User: The target is a STAS/SEC14 domain-containing protein from Myxococcota.

Target sequence: MSGRQVYQDEYFTVLVDDRTGIVRTVRSEKPLEALEELDGIFTRLGACLDALGRSRYGLLADLRATPGRNDPQFEAAMVRLRPLWVGGFRKVGVLVRSTVGMMQIQRHARHDGVERLISKDEDELLKYLVQDG

Starting nanobody, numbered sequentially: EVQLVESGGGTVQPGGSLRLSCEVSGTSFLIAGMGWDRQAPGKQRELVATILNTGPINYADSVKGRFAISRDKDKNTVYLEMNNLKPEDTAVYYCDVRLLEEGRSRITDSWGQGTQVTVSS

The predicted pose of the binder on its target:
Amino acid sequence: MSGRQVYQDEYFTVLVDDRTGIVRTVRSEKPLEALEELDGIFTRLGACLDALGRSRYGLLADLRATPGRNDPQFEAAMVRLRPLWVGGFRKVGVLVRSTVGMMQIQRHARHDGVERLISKDEDELLKYLVQDG
Amino acid sequence: EVQLVESGGGTVQPGGSLRLSCEVSGTSFLIAGMGWDRQAPGKQRELVATILNTGPINYADSVKGRFAISRDKDKNTVYLEMNNLKPEDTAVYYCDVRLLEEGRSRITDSWGQGTQVTVSS
């Protein structure tokens, strides 16, 4: 993975590459099990990303290791919290392992209003993030 | 294959100006970012300025207000206008280009051979 590590917790690693203008957030394998902990997790991640100055960067959200979870309480929380993670960037690319994961994330994007490109192909996402328009 | 051609170095008096250029040639690539690093004798290489394909520009604190980076997208060329040069700006300046080449799944870096800038009275 390219870039300087600026943040790490049990769930996320954040890498910044100022020479390409890409921030990469790498999700770990650890399940987000405790709903009551989600606000803290995303608030801390969001504070890190805010400190970088989000609008200067494209975001590559690497979700290939993410355990799946789709119960209604979790999905409702993520609609509220996901903008803390993916909002405010110049462009957002989401890297997924599977077609099923892609369809789930596309559904979430319709509800939170944050436009993103979702793909299993990292090269496609890199091209999207570094191009004008 | 991507090639970088650097030019514009030289010797100037303090307070003088120089313009560096770096042209990227080759086929089947997308430039993610371009910039300049420098290395003075006995010191570590340091970032001087970057310009991203998406527009944002960044400068090292030591050169803000004196140096200006720009690019010509049609020629894949990056320029560094260096004004009010000081002896501490003496260094070898390296063009740095971040590329996404066709058929590759990662951004790679390419560096020029360097051009000498000397500021002496």

Advisor: All structures and binding effects here are predictions, not measurements.

User: Does R98F+E102T+S105K improve complementarity with the target?

Advisor: No, predicted binding worsens sharply. In the starting nanobody, our incumbent, CDR3's Arg98 rests against target Arg19 and Thr20, Glu102 has no steady partner, and Ser105 grazes target Asp123 and its helix. The mutant finds no reliable pose, so no single swap can be blamed.

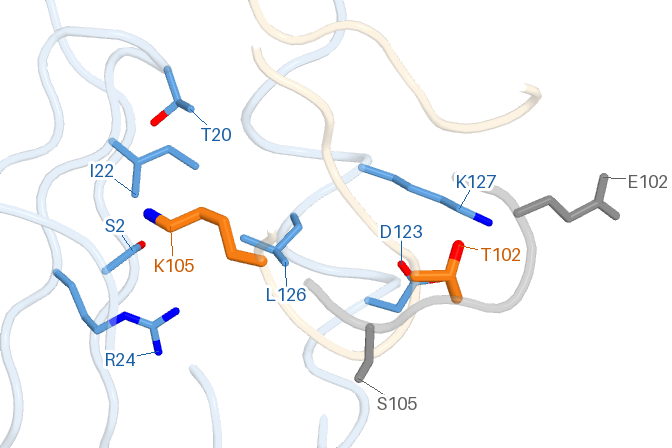
S105K and E102T overlaid on the incumbent's pose near target Asp123 and Lys127, with old side chains gray, new ones orange and target residues blue. The close-ups each come from a single predicted structure, whose polar contacts are dashed; only those that persist from model to model count as bonds in the text.

User: How does G33S+T54V+D109H change affinity?

Advisor: It probably lowers it greatly, leaving no convincing pose. The binder's Gly33 skims target Arg19, Thr54 touches target Arg90 and Val130, and Asp109 has no lasting contact. Serine might crowd the space beside Arg19.

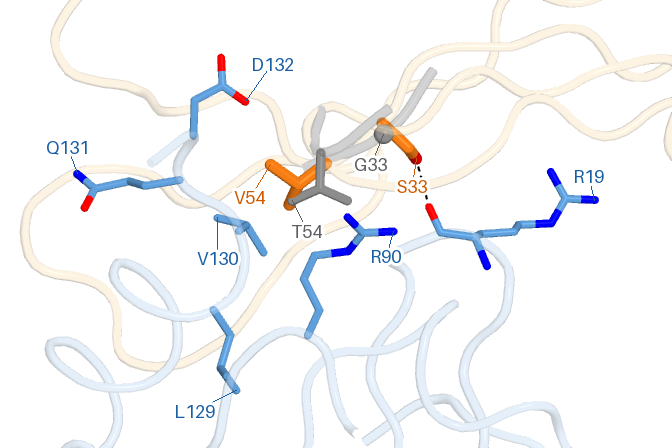
T54V and G33S with target Arg19, Arg90 and Val130.

User: Should I expect L52E+N58Y+D96Q to boost binding?

Advisor: No, expect a steep decline, with placement uncertain. In the incumbent, Leu52 covers the target's Arg19 to Gly21, Asn58 brushes target Arg56, and Asp96 forms a salt bridge with Arg19. The swaps remove that charge pair and put a carboxylate where leucine packed, which may be costly.

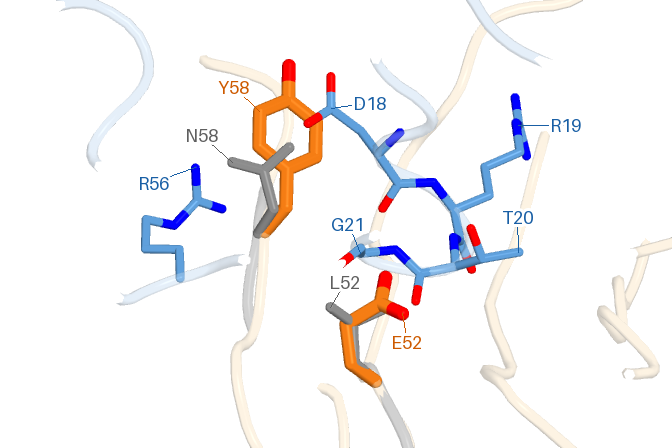
L52E and N58Y overlaid near target Asp18, Arg19 and Arg56.

User: Does L30I+D96K+R104T improve the fit?

Advisor: No, modelled binding is much worse, without a settled pose. The binder's Leu30 lies against target Lys127, Val130 and Gln131, while Arg104 hardly reaches target Asp123. Lys96 would face target Arg19 with a like charge, a plausible culprit.

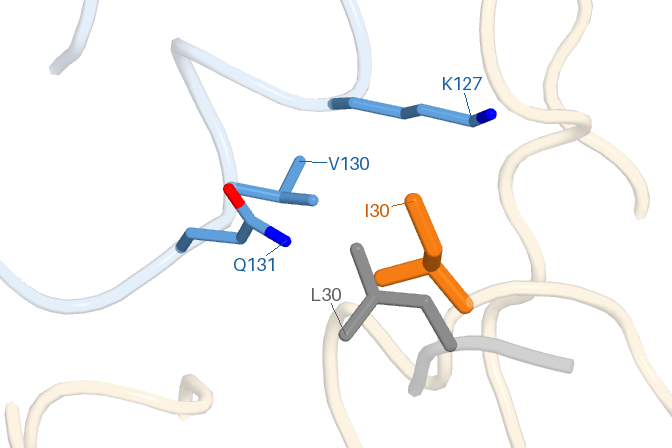
L30I overlaid near target Lys127, Val130 and Gln131.

User: What does L52S+T54H+D109E do to affinity?

Advisor: It probably leaves it about unchanged, so the incumbent stays. In CDR2, Ser52 keeps only target Thr20 of leucine's partners, while His54 trades target Val130 for a hydrogen bond to Asp132. Glu109 remains unengaged. The binder's Leu47 and Thr50 now reach target Arg19, perhaps offsetting the losses.

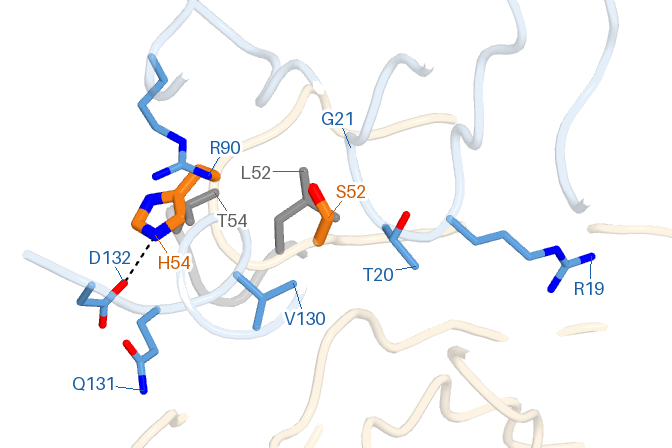
T54H and L52S with target Thr20, Arg90 and Asp132.

User: Should I expect a boost from R98F+R104S+S105K?

Advisor: No, expect a large drop, with no dependable pose. The binder's positions 104 and 105 only graze the target, so suspicion falls on Phe98 replacing the arginine against target Arg19 and Thr20. However, both mutants with Phe98 also carry Lys105.

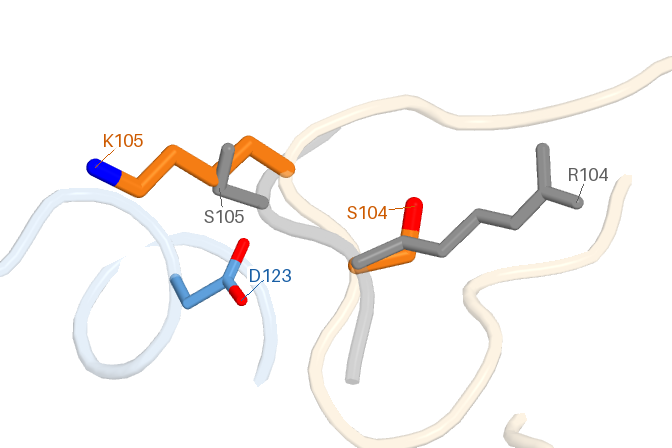
S105K and R104S with target Asp123.

User: Does L100A+S105T+I107V improve complementarity?

Advisor: No, computed binding falls heavily, and the pose is unresolved. CDR3's Leu100 sits against target Leu126 and Lys127, Ile107 against Thr20, and Ser105 at the interface's edge. Shortening two hydrophobic side chains together may remove too much packing.

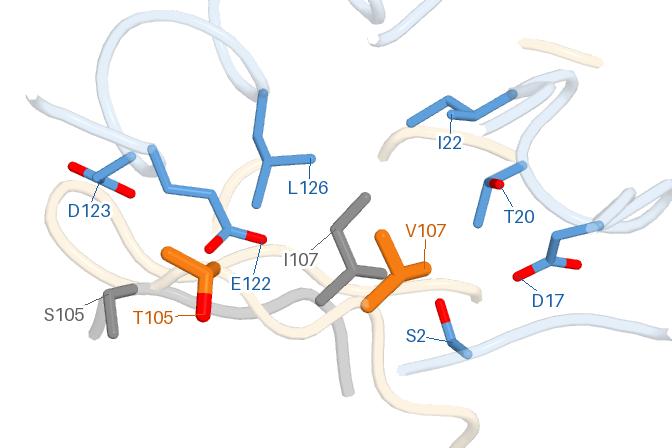
S105T and I107V overlaid near target Thr20, Asp123 and Leu126.

User: How does G33L+R98K+L100Y affect affinity?

Advisor: It probably weakens it greatly, and no clear pose emerges. Lys98 keeps the binder's charge but loses arginine's flat tip. Leu33 adds bulk beside target Arg19, and Tyr100 does so against the target's Leu126 helix, so crowding is possible.

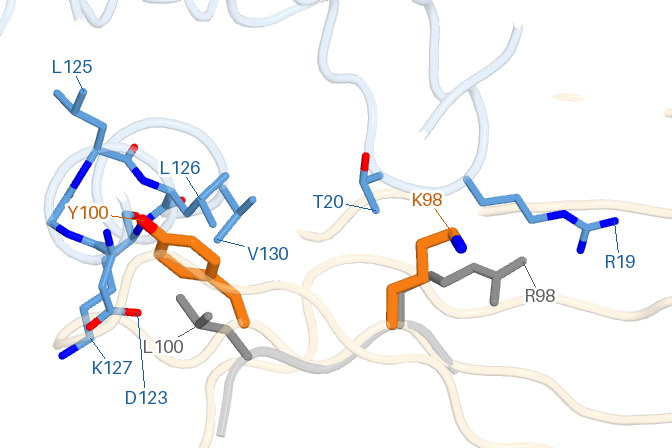
R98K and L100Y overlaid near target Arg19, Leu126 and Lys127.

User: Is A32F+N58H+R98Y likely to boost binding?

Advisor: No, expect a severe decline, with no trustworthy pose. CDR1's Ala32 fits against target Thr20 and Val130, and Arg98 also touches Thr20, so two new rings may overfill that spot. His58 replaces only a marginal contact with target Arg56.

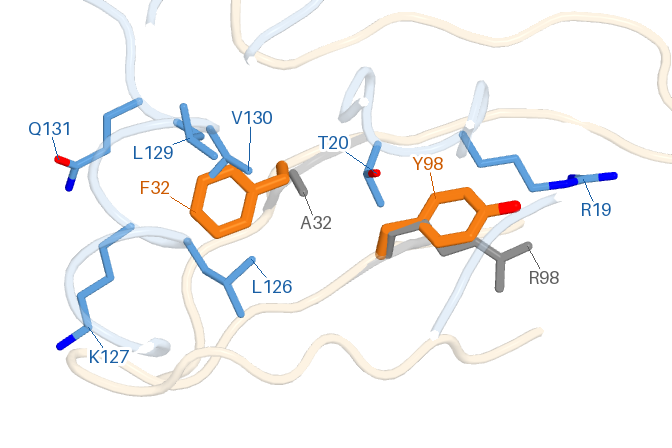
R98Y and A32F overlaid near target Arg19, Thr20 and Val130.

User: Does L30M+D96Y+R104T make a better interface?

Advisor: No, predicted binding is far poorer, with placement unclear. Met30 brings a flexible chain to leucine's site by target Val130, and Thr104 replaces a peripheral arginine. Tyr96 may matter more, putting a bulky ring where aspartate paired with target Arg19.

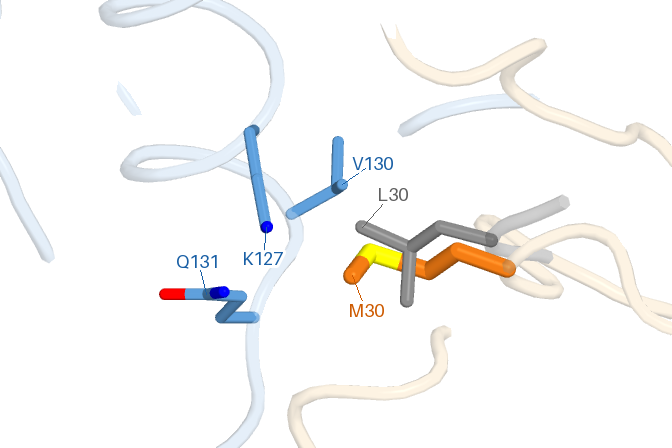
L30M with target Lys127, Val130 and Gln131.

User: How does L30I+L52A+L100V change affinity?

Advisor: It probably raises it, making this mutant the incumbent. Each new residue touches less: Ile30 keeps only target Gln131, Ala52 only Thr20, and Val100 only Lys127. The binder's Ala32 and Ile107 also leave Thr20. However, its Leu47 and Thr50 gain target Arg19, and Thr50 hydrogen-bonds to the Asp18 backbone. Ser52 came with similar Arg19 contacts, so a small residue there may let this loop settle closer.

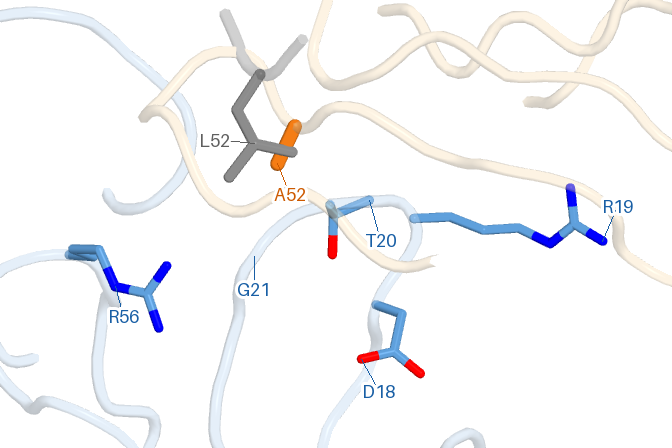
L52A with target Asp18, Arg19 and Thr20.

User: Should I expect I30L+P56H+D96N to strengthen binding?

Advisor: No, expect a decline. Leu30 exchanges target Gln131 for Lys127 and Val130. The binder's Pro56 touched target Arg56 and Tyr57, whereas His56 keeps Tyr57, adds Gly21 and hydrogen-bonds to Asp18. Asn96 turns the Arg19 salt bridge into a hydrogen bond, and Arg98 pairs with target Asp17. The binder's Asn53, Thr54 and Arg104 lose hydrogen bonds, possibly outweighing those gains.

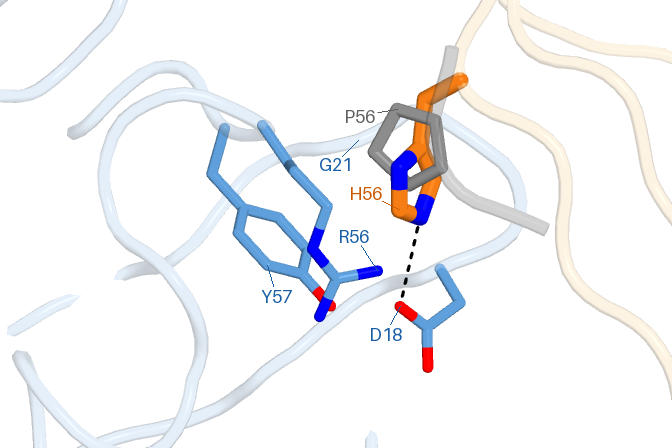
P56H with target Asp18, Gly21, Arg56 and Tyr57.

User: Does M34I+R98N+S105N improve complementarity?

Advisor: No, predicted binding is essentially unchanged, and the incumbent stands. Ile34 loses methionine's faint touch on target Arg19. Asn98 keeps Arg19 without the charge repulsion but loses Thr20, while Asn105 extends from target Asp123 to Glu124 and Lys127. Arginine therefore seems dispensable at binder position 98.

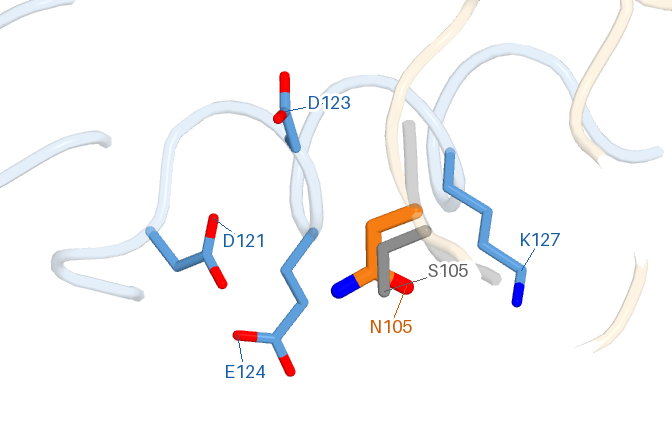
S105N with target Asp123, Glu124 and Lys127.

User: What happens to affinity with A32Q+V100D+R106V?

Advisor: It probably plummets, and no stable pose appears. The incumbent's Ala32 touches target Val130, Val100 touches Lys127, and Arg106 forms a salt bridge with Asp123. Making two nonpolar contacts polar while deleting that bridge may loosen the hold on this helix.

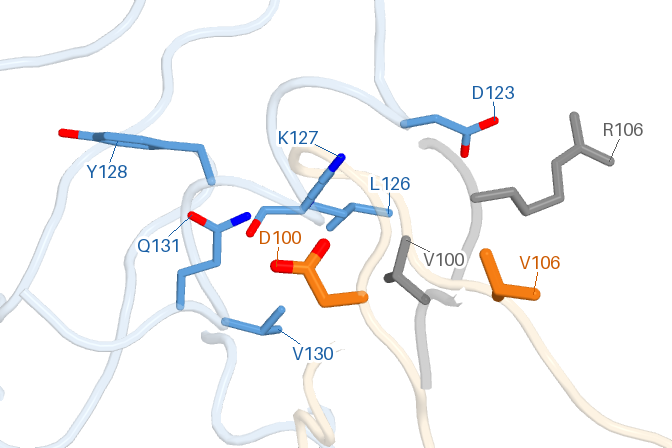
R106V and V100D overlaid near target Asp123, Lys127 and Val130.

User: Should G33A+N58D+V100A boost binding?

Advisor: No, expect a major loss, with the pose in doubt. The incumbent's Asn58 touches target Asp18, which aspartate could repel. Ala100 offers target Lys127 less surface, and Ala33 may crowd Arg19.

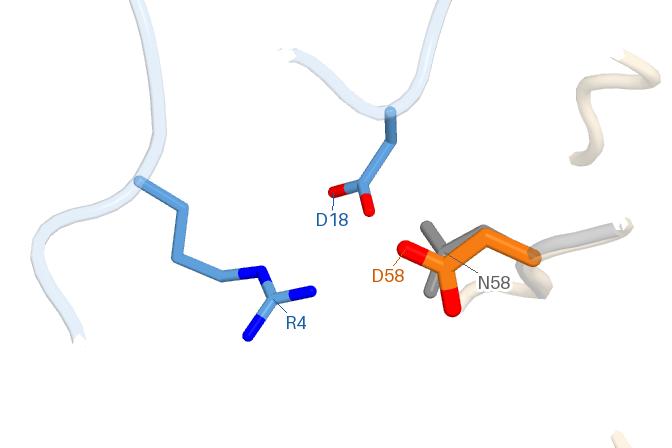
N58D overlaid near target Arg4 and Asp18.

User: Does P56H+N58Y+D96N improve the fit?

Advisor: Yes, predicted binding improves, and this becomes the incumbent. His56 hydrogen-bonds to target Asp18 and adds Gly21 while keeping proline's partners, Arg56 and Tyr57. Tyr58 takes over asparagine's contact with Asp18. Asn96 hydrogen-bonds to target Arg19 in place of the salt bridge, and Arg98 pairs with Asp17, though Thr50 and Asn53 lose hydrogen bonds. His56 and Asn96 fared worse alongside Leu30 and Asn58, so Ile30, Tyr58 or both apparently make the difference.

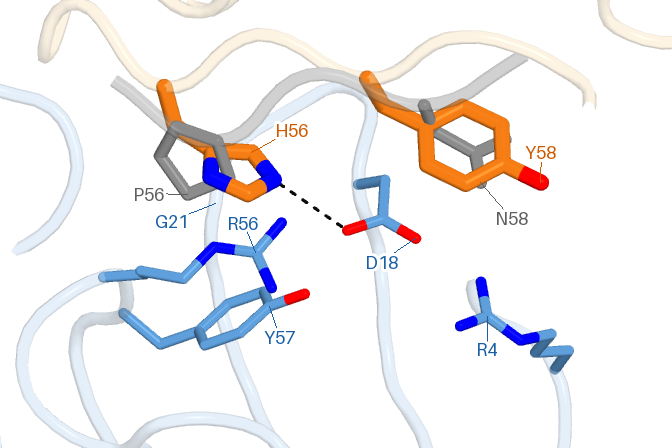
P56H and N58Y with target Asp18, Gly21, Arg56 and Tyr57.

User: How does Y58T+E101S+S105F change affinity?

Advisor: It probably leaves it much the same, so the incumbent remains. Thr58 still touches target Asp18, suggesting a ring is optional. Ser101, like glutamate, only skims target Asp123. Phe105 loses serine's contact with target Glu122, which the binder's Arg106 picks up through a salt bridge.

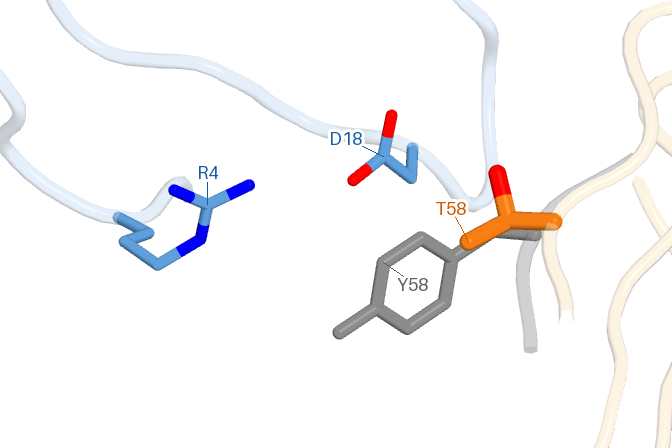
Y58T with target Arg4 and Asp18.

User: Should I expect A52R+Y58N+S105R to boost binding?

Advisor: No, expect a sharp decline, without a credible pose. Arg52 replaces a small contact on target Thr20 with a long cation near Arg19, inviting crowding and repulsion. Asn58 removes the ring against target Asp18, and Arg105 adds bulk by Glu122. Their separate effects are unknown.

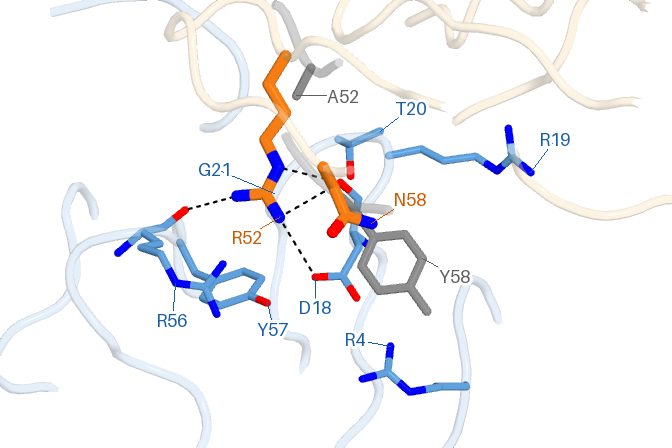
A52R and Y58N with target Asp18, Arg19 and Thr20.

User: Which design is best overall?

Advisor: The one carrying L30I+L52A+P56H+N58Y+D96N+L100V. It is predicted to bind far better than the start, with moderate confidence in its interface.

Final sequence: EVQLVESGGGTVQPGGSLRLSCEVSGTSFIIAGMGWDRQAPGKQRELVATIANTGHIYYADSVKGRFAISRDKDKNTVYLEMNNLKPEDTAVYYCNVRLVEEGRSRITDSWGQGTQVTVSS

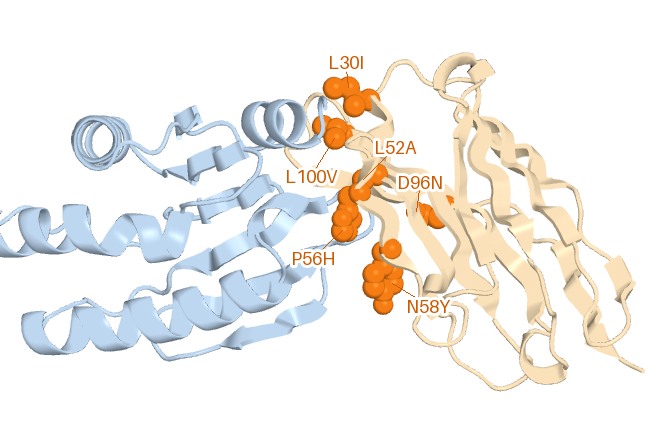
The final complex, target pale blue and binder pale orange, with changed side chains as orange spheres.

User: What does this target want from a binder?

Advisor: The predictions favor surrounding the target's Asp17 to Gly21 stretch. Target Arg19 takes a salt bridge from binder Asp37, a hydrogen bond from Asn96, and packing from Leu47 and Thr50. Target Asp18 suits a hydrogen-bonding His56 with an uncharged neighbor at 58, while Asp17 pairs with Arg98. Small binder residues at 32 and 52 fit against target Thr20.

Along the target's Glu122 to Val130 helix, they favor medium hydrophobic side chains at binder positions 30, 100 and 107, with Glu102 pairing with target Lys127 and Asn53 hydrogen-bonding to the Val130 backbone.

They disfavor replacing the binder's Gly33, bulk at 32, charge at 52, lysine or tyrosine at 96, aromatics at 98, and alanine, aspartate or tyrosine at 100. Each of these warnings is tentative, because every swap came with others.